The target is venom toxin OcyC11-like isoform X1 from Amphibalanus amphitrite.

Target sequence: MAAHRCCTGPLPLLLLGLLLSWVPLCHGAAWTRPATVHPGREGECYVSEDDVDVPGGIYLKPGQDYYRSPAACEVFKCRESSRGLELSFSSCGVLIPSEGCTLVSDDSVNYPHCCPEIRCTGSRRC

Starting nanobody binder, numbered sequentially: DVQLVESGGGLVQPGGSLRLSCAASESFLSRYNMAWYRQGPGEQRELVAVIAMDGSTQYADSVKGRFTISRDNAKNMVYLLMSNLRPEDTAVYYCNRYAGRPWGQGTQVTVSS

Backbone model:
Amino acid sequence: MAAHRCCTGPLPLLLLGLLLSWVPLCHGAAWTRPATVHPGREGECYVSEDDVDVPGGIYLKPGQDYYRSPAACEVFKCRESSRGLELSFSSCGVLIPSEGCTLVSDDSVNYPHCCPEIRCTGSRRC
Amino acid sequence: DVQLVESGGGLVQPGGSLRLSCAASESFLSRYNMAWYRQGPGEQRELVAVIAMDGSTQYADSVKGRFTISRDNAKNMVYLLMSNLRPEDTAVYYCNRYAGRPWGQGTQVTVSS
């Protein structure tokens, strides 16, 4: 619910029918793709070691989530859909604090609650 | 088995330039925002630059105008071009996807007069 208004800039309202600004990408990398399925484990989503830091990768059953905390604030989800078995990925938006601001996060919890927030001195809130 | 491999560090005079390289797989680069981090002596690792999946970039204030992050999908590389280097830029530089994970060895950049 809390919007990071620094990411959208104070630009002319869309009420004027003008698209005068780009919206900064405050959303993290996210995707949904058909799952990679390995022989002998046809009912499971394979998540490669390139995607997680686990030798040989991991396998997720449909309905299973894999949270990477505390190493990363991310989640992989394996789900069945009408199109077949799918793997999805979600992560936090990119934040680099400006002068007078810092990043604050709690790495001990799972996505999205581990996502960093910008905290600034004074009343500036980004 | 694909790893992120940093290279290109070295000793350079103040005001000099270096280009750091990060080799990664094509599938990895297409799925993640990529970042350079650095850690100076006795300091915590800090985010330096990010290049998002859509190609947009963001920089720490301390490096804006001097550093440029880029990617070359044909070569499966992410780069950090560092110009007008200062002694304060001395650090081990790490490439990773944004959101952290166990770190590699990095590449040492030393700026010394």

All structures and binding outcomes here are computed predictions, not measurements.

Q: Imagine a candidate that differs from the starting baseline by N33D, Y59E, R97I and Y98L. Binder N33 touches target A29 and V94, and Y59 grazes target I96. R97 bonds to target E74 and the D51 backbone, while Y98 rests on target V94 and bonds to the L95 backbone. How would predicted affinity compare?

A: It is far lower, with no reliable placement on the target. Losing the polar bonds of R97 and Y98 is a plausible cause.

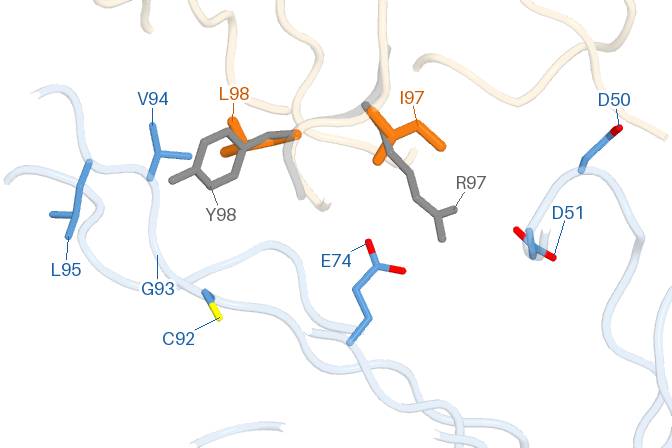
Y98L and R97I overlaid on the baseline pose, with old side chains gray, new ones orange, and target residues including D51, E74, V94 and L95 blue. Each close-up shows one of several predicted models, with close polar atoms joined by dashes; the text goes by what most predictions agree on, which may be fewer bonds.

Q: Binder S30 and S56 only brush target R33 and L25, respectively. What consequence do S30R and S56G have?

A: Predicted binding weakens, and the binder's position becomes uncertain. The arginine may repel target R33, or the glycine may loosen CDR2.

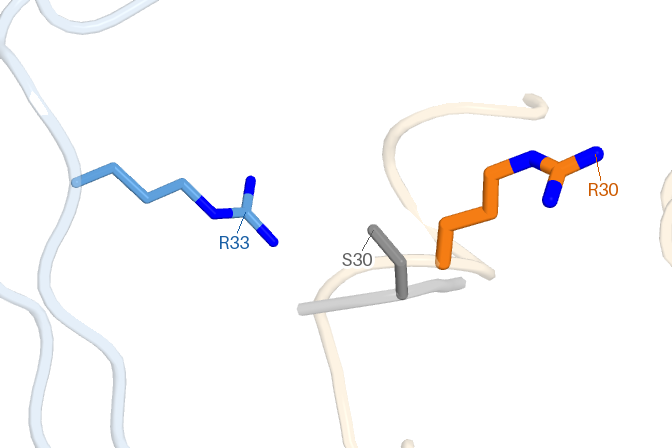
S30R beside target R33.

Q: Binder R31 lies against target W31 and R33 and forms a salt bridge with D51. N33 and Y98 share target V94, and R101 grazes target R68 and A71. Are R31D, N33F, Y98I and R101H bad news?

A: Yes, predicted binding suffers badly, and no dependable complex emerges. One suspect is R31D, which puts a negative charge near target D51.

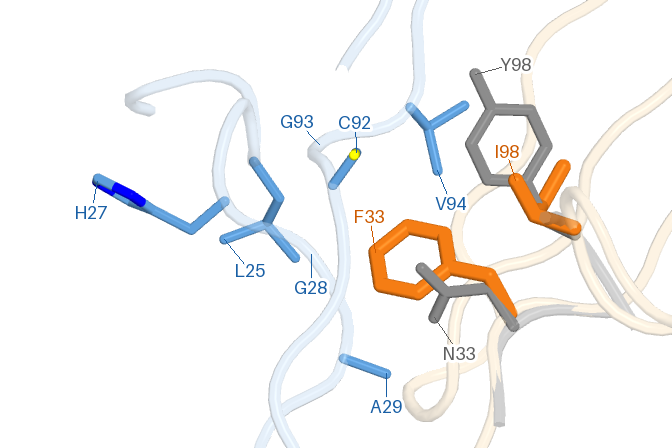
Y98I and N33F overlaid on the baseline pose, near target A29, G93 and V94.

Q: Do R31Y, Y32F, M34I and G100S improve or worsen binding? Binder R31 and Y32 both bond to target D51, and Y32 also touches target F89. M34 and G100 have no lasting contact.

A: They improve predicted binding, and this candidate becomes the baseline. Y31 stays against target W31 and R33, and F32 against target F89, though both bonds to D51 go. S100 gains a hydrogen bond to target R68, and the binder's S27 backbone gains one to target D50. These may outweigh the losses, but no single substitution can take the credit.

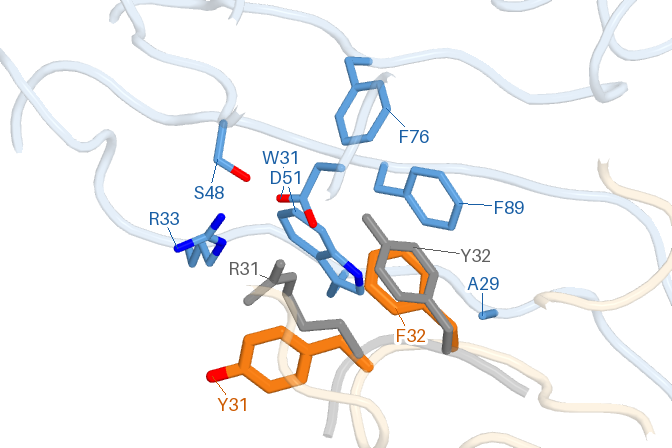
R31Y and Y32F among target W31, R33, D51 and F89.

Q: Binder E26 and S27 bond through their backbones to target D50, and S27 also bonds to target D51. Q58 touches target I96, and Y98 holds target V94 and L95. Does a candidate with E26K, S27N, Q58L and Y98W outperform the baseline?

A: No, it is predicted to underperform. W98 spreads across target C92 through L95 and reaches L103, but the hydrogen bonds from binder positions 26, 27 and 100 disappear. The broader packing apparently fails to repay those losses.

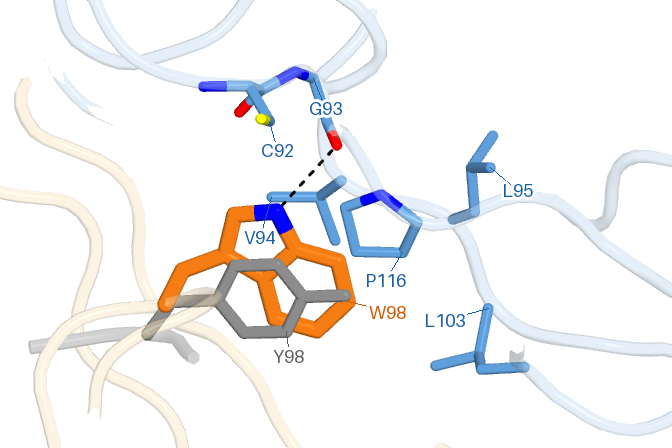
Y98W with target C92, G93, V94, L95 and L103.

Q: Binder A99 skims target A71 and A72, while R101 bonds to target R68, P70 and A71 and pairs with D107. Is a candidate with A99L and R101E worth synthesizing for tighter binding?

A: Likely so: predicted binding improves, and both substitutions join the baseline. L99 reaches target L103 and P116. E101 gives up the bonds to target P70 and D107 but keeps its own backbone bonds, and binder Q58 gains a bond to the target V94 backbone. Covering a hydrophobic patch with leucine is a plausible source of the gain.

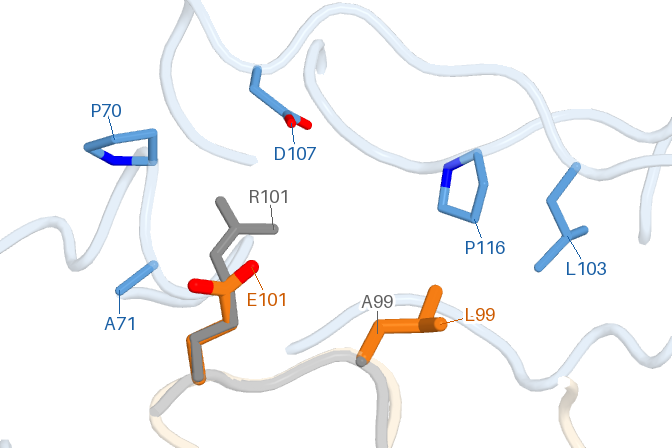
R101E and A99L near target A71, L103, D107 and P116.

Q: Imagine S100R alone, replacing the serine that hydrogen-bonds to target R68. How would predicted affinity compare?

A: It is far lower, with no convincing bound arrangement. A long, positive side chain probably crowds this site and repels target R68.

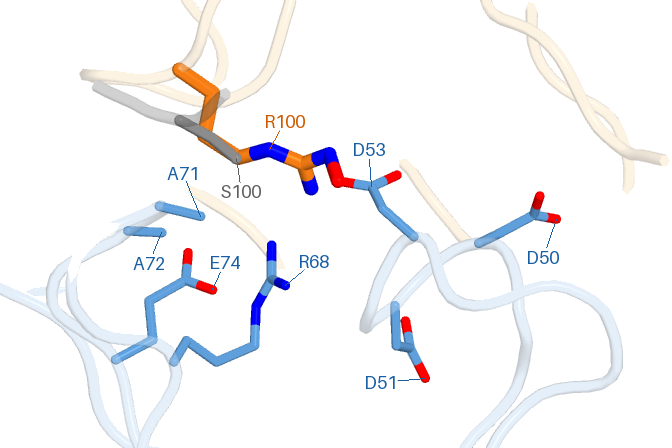
S100R amid target D53, R68, A71 and E74.

Q: Binder E26 makes a backbone bond to target D50, despite their like charges. What consequence does E26N have?

A: Essentially none for predicted binding, so the baseline stays. N26 hydrogen-bonds to target D50 without the repulsion, but binder S27 loses its bond to that residue. The effects may cancel.

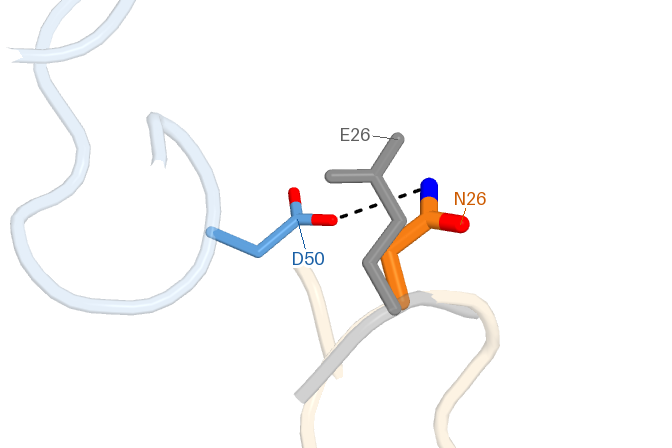
E26N beside target D50.

Q: Are S27R, Y31F, N33D and S100R bad news? Binder S27 bonds to target D50 and D51, Y31 to target W31 and R33, and S100 to target R68. N33 touches target A29 and V94.

A: Yes, predicted binding falls sharply. R27 has no lasting contact, F31 lacks the bond to target R33, and binder L99 leaves target L103. D33 gains a bond to the target A29 backbone, and R100 pairs with target D53 but sits near positive R68. The new bonds seem insufficient to offset the disruption.

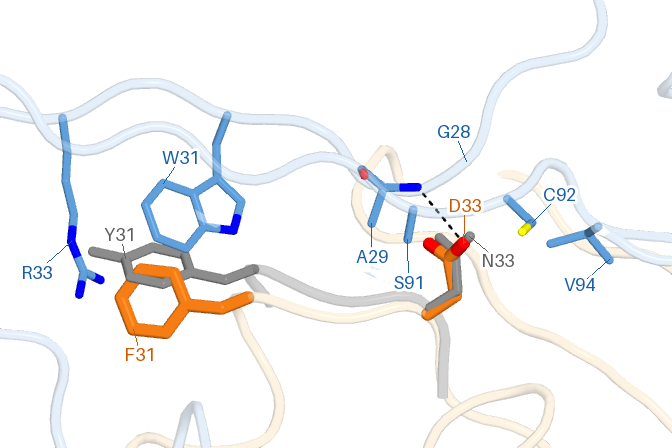
N33D and Y31F with target A29, W31, R33 and V94.

Q: Binder S100 bonds to target R68, and the E101 backbone bonds to target R68 and A71. Do S100A and E101R improve or worsen binding?

A: Neither; the prediction looks neutral, and the baseline stays. A100 only grazes target A71 and A72, while R101 keeps the target A71 bond and regains those to P70 and D107. A small residue at 100 seems tolerable without its hydrogen bond, though R101 may be compensating.

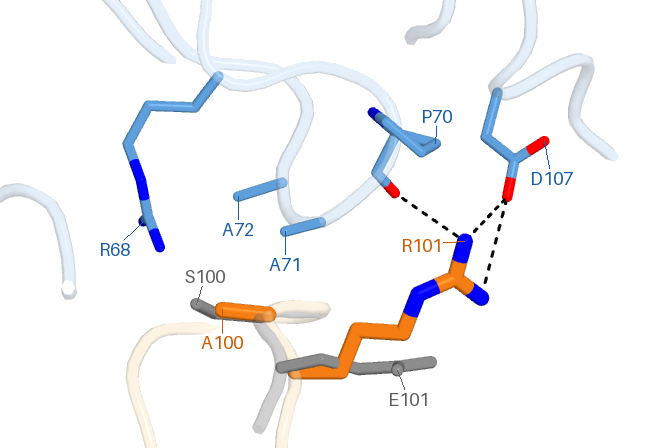
E101R and S100A near target R68, P70, A71 and D107.

Q: Does a candidate with Y31F, M53I, L99A and E101R outperform the baseline? Binder Y31 bonds to target W31 and R33, M53 lies along target A29 to W31, L99 covers target L103 and P116, and E101 holds target R68 and A71.

A: No, it is predicted to bind less well. F31 loses the bond to target R33, I53 touches only target A29, and A99 leaves the hydrophobic patch. R101 again pairs with target D107, so lost contacts at the other positions are the likelier cause.

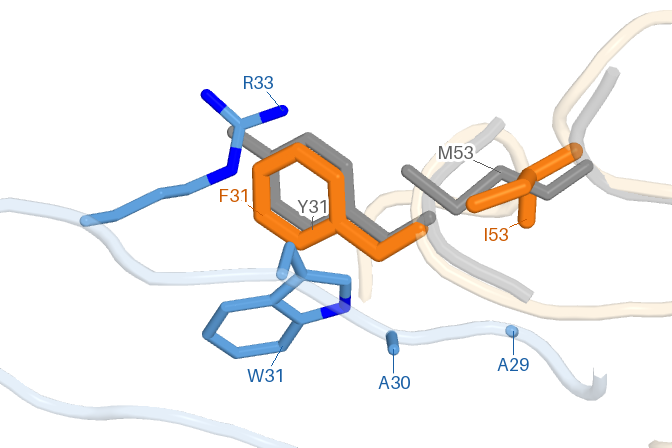
Y31F and M53I with target A29, A30, W31 and R33.

Q: Binder S27, Y31, Y98 and S100 have hydrogen-bond partners that include target D51, R33, L95 and R68, respectively. Is a candidate with S27G, Y31H, Y98T and S100N worth synthesizing?

A: No, it is expected to bind far worse, and its placement is unreliable. Disturbing CDR1 and CDR3 together may remove too much support, but there are no trustworthy contacts to show which substitution matters.

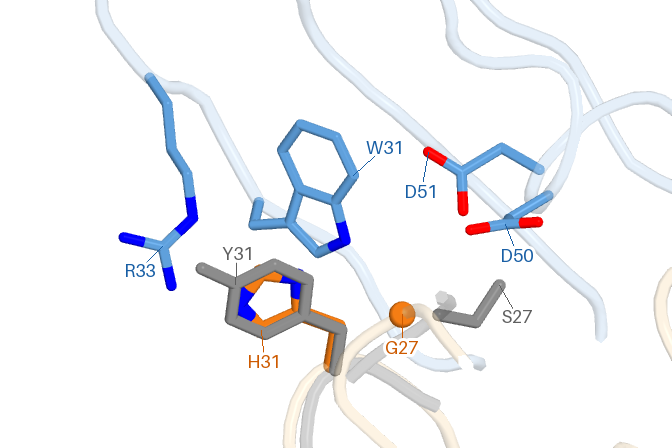
Y31H and S27G near target W31, R33, D50 and D51.

Q: Imagine M53R together with Y98G. Binder M53 lies along target A29 to W31, and Y98 holds target V94 and L95. How would predicted affinity compare?

A: It is much lower, with no settled complex. Glycine removes the ring that covers target V94, and arginine brings charge to a largely nonpolar spot. Either could be responsible.

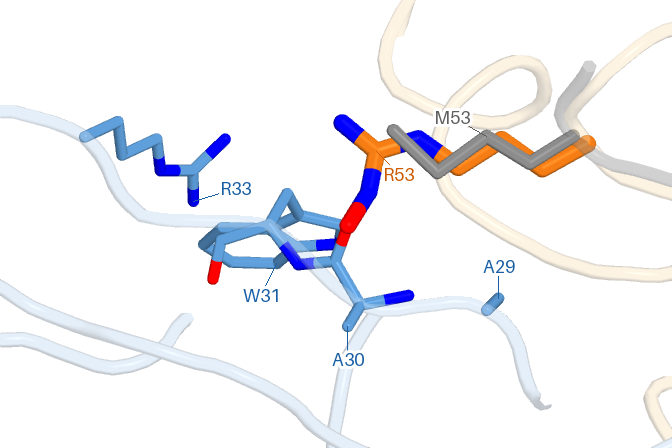
M53R beside target A29, A30, W31 and R33.

Q: What consequence do S27T, Y98H, S100V and P102L have? Binder S27 contacts target D50 and D51, Y98 target V94 and L95, S100 target R68, and P102 target D53.

A: Predicted binding becomes far weaker, and the binder has no well-defined position. A branched residue at 100 and the loss of proline may reshape CDR3, though neither is tested alone.

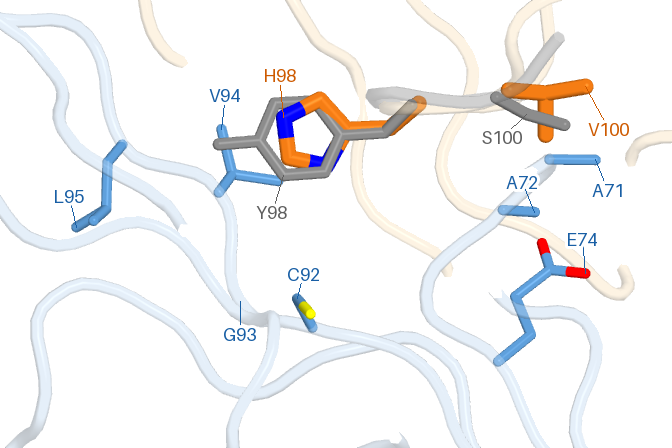
Y98H and S100V among target A71, A72, V94 and L95.

Q: Binder S27 and Y31 bond to target D51 and R33, respectively, N33 touches target A29 and V94, and S100 bonds to target R68. Are S27I, Y31F, N33G and S100R bad news?

A: Yes, predicted binding drops steeply, leaving no credible docked structure. S100R is very damaging alone and could be enough to explain this.

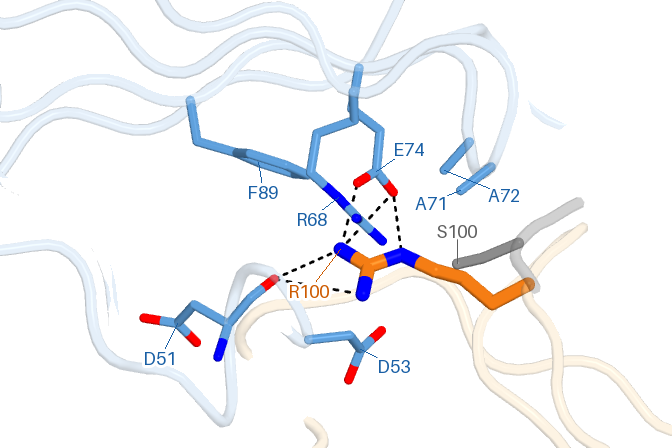
S100R with target D51, D53, R68 and E74.

Q: Do Y31W, F32L, R97M and L99F improve or worsen binding? Binder Y31 rests on target W31 and R33, F32 on target F89, and L99 on target L103 and P116. R97 bonds to target D51 and E74.

A: They greatly worsen predicted binding, and the interface cannot be placed reliably. Methionine cannot keep the salt bridge to target E74, and the larger rings may fit poorly.

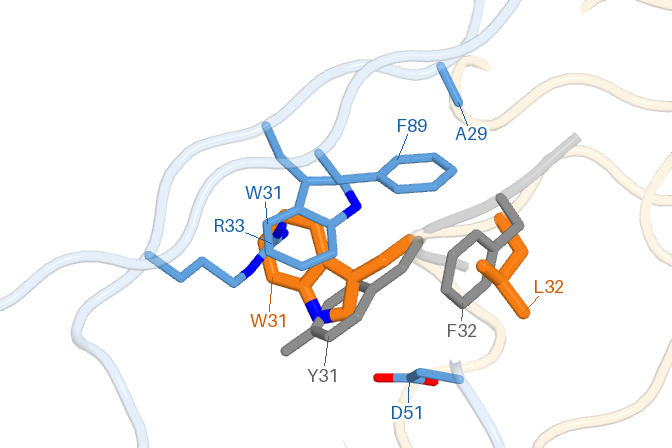
Y31W and F32L overlaid on the baseline pose, near target W31, R33 and F89.

Q: Binder Y31 lies against target W31 and R33 and hydrogen-bonds to both. Does Y31R outperform the baseline?

A: Yes, it is predicted to bind better and becomes the baseline. R31 keeps the packing and the backbone bond to target W31, and restores the salt bridge to target D51, which apparently outweighs having positive R33 nearby. Binder F28 replaces E26 against target D50, easing a like-charge contact, and the binder's S30 backbone bonds to target R33. This reversal suggests that the earlier candidate containing R31Y gains from its other substitutions.

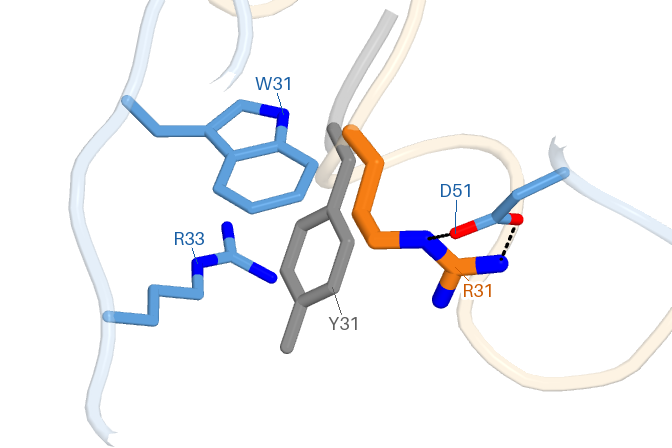
Y31R with target W31, R33 and D51.

That candidate is the best overall. It carries Y32F, M34I, A99L, G100S and R101E, has a confidently modelled interface, and is predicted to bind far better than the start.

Final sequence: DVQLVESGGGLVQPGGSLRLSCAASESFLSRFNIAWYRQGPGEQRELVAVIAMDGSTQYADSVKGRFTISRDNAKNMVYLLMSNLRPEDTAVYYCNRYLSEPWGQGTQVTVSS

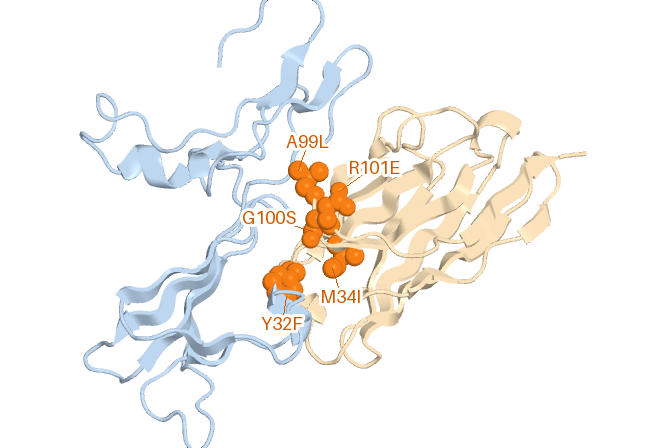
The whole final complex, with the target pale blue, the binder pale orange, and side chains that differ from the start as orange spheres.

The predictions favor arginines at binder positions 31 and 97, paired with target D51 and E74. They also favor broad nonpolar contact: F32 on target F89, M53 on target A29 and W31, L99 on target L103 and P116, and L47, V50 and Q58 around target I96. Binder N33 and Y98 look worth keeping against target V94. Every candidate that replaces either fares worse, as does every one that replaces S27 or R97, although those substitutions always come with others.

Binder position 100 appears to need a small side chain such as serine or alanine, and arginine there, beside target R68, is the clearest thing to avoid. Position 101 bonds largely through its backbone and seems to accept either charge, while position 26 tolerates asparagine. Across this surface, the predictions favor added packing that leaves the surrounding hydrogen bonds largely intact.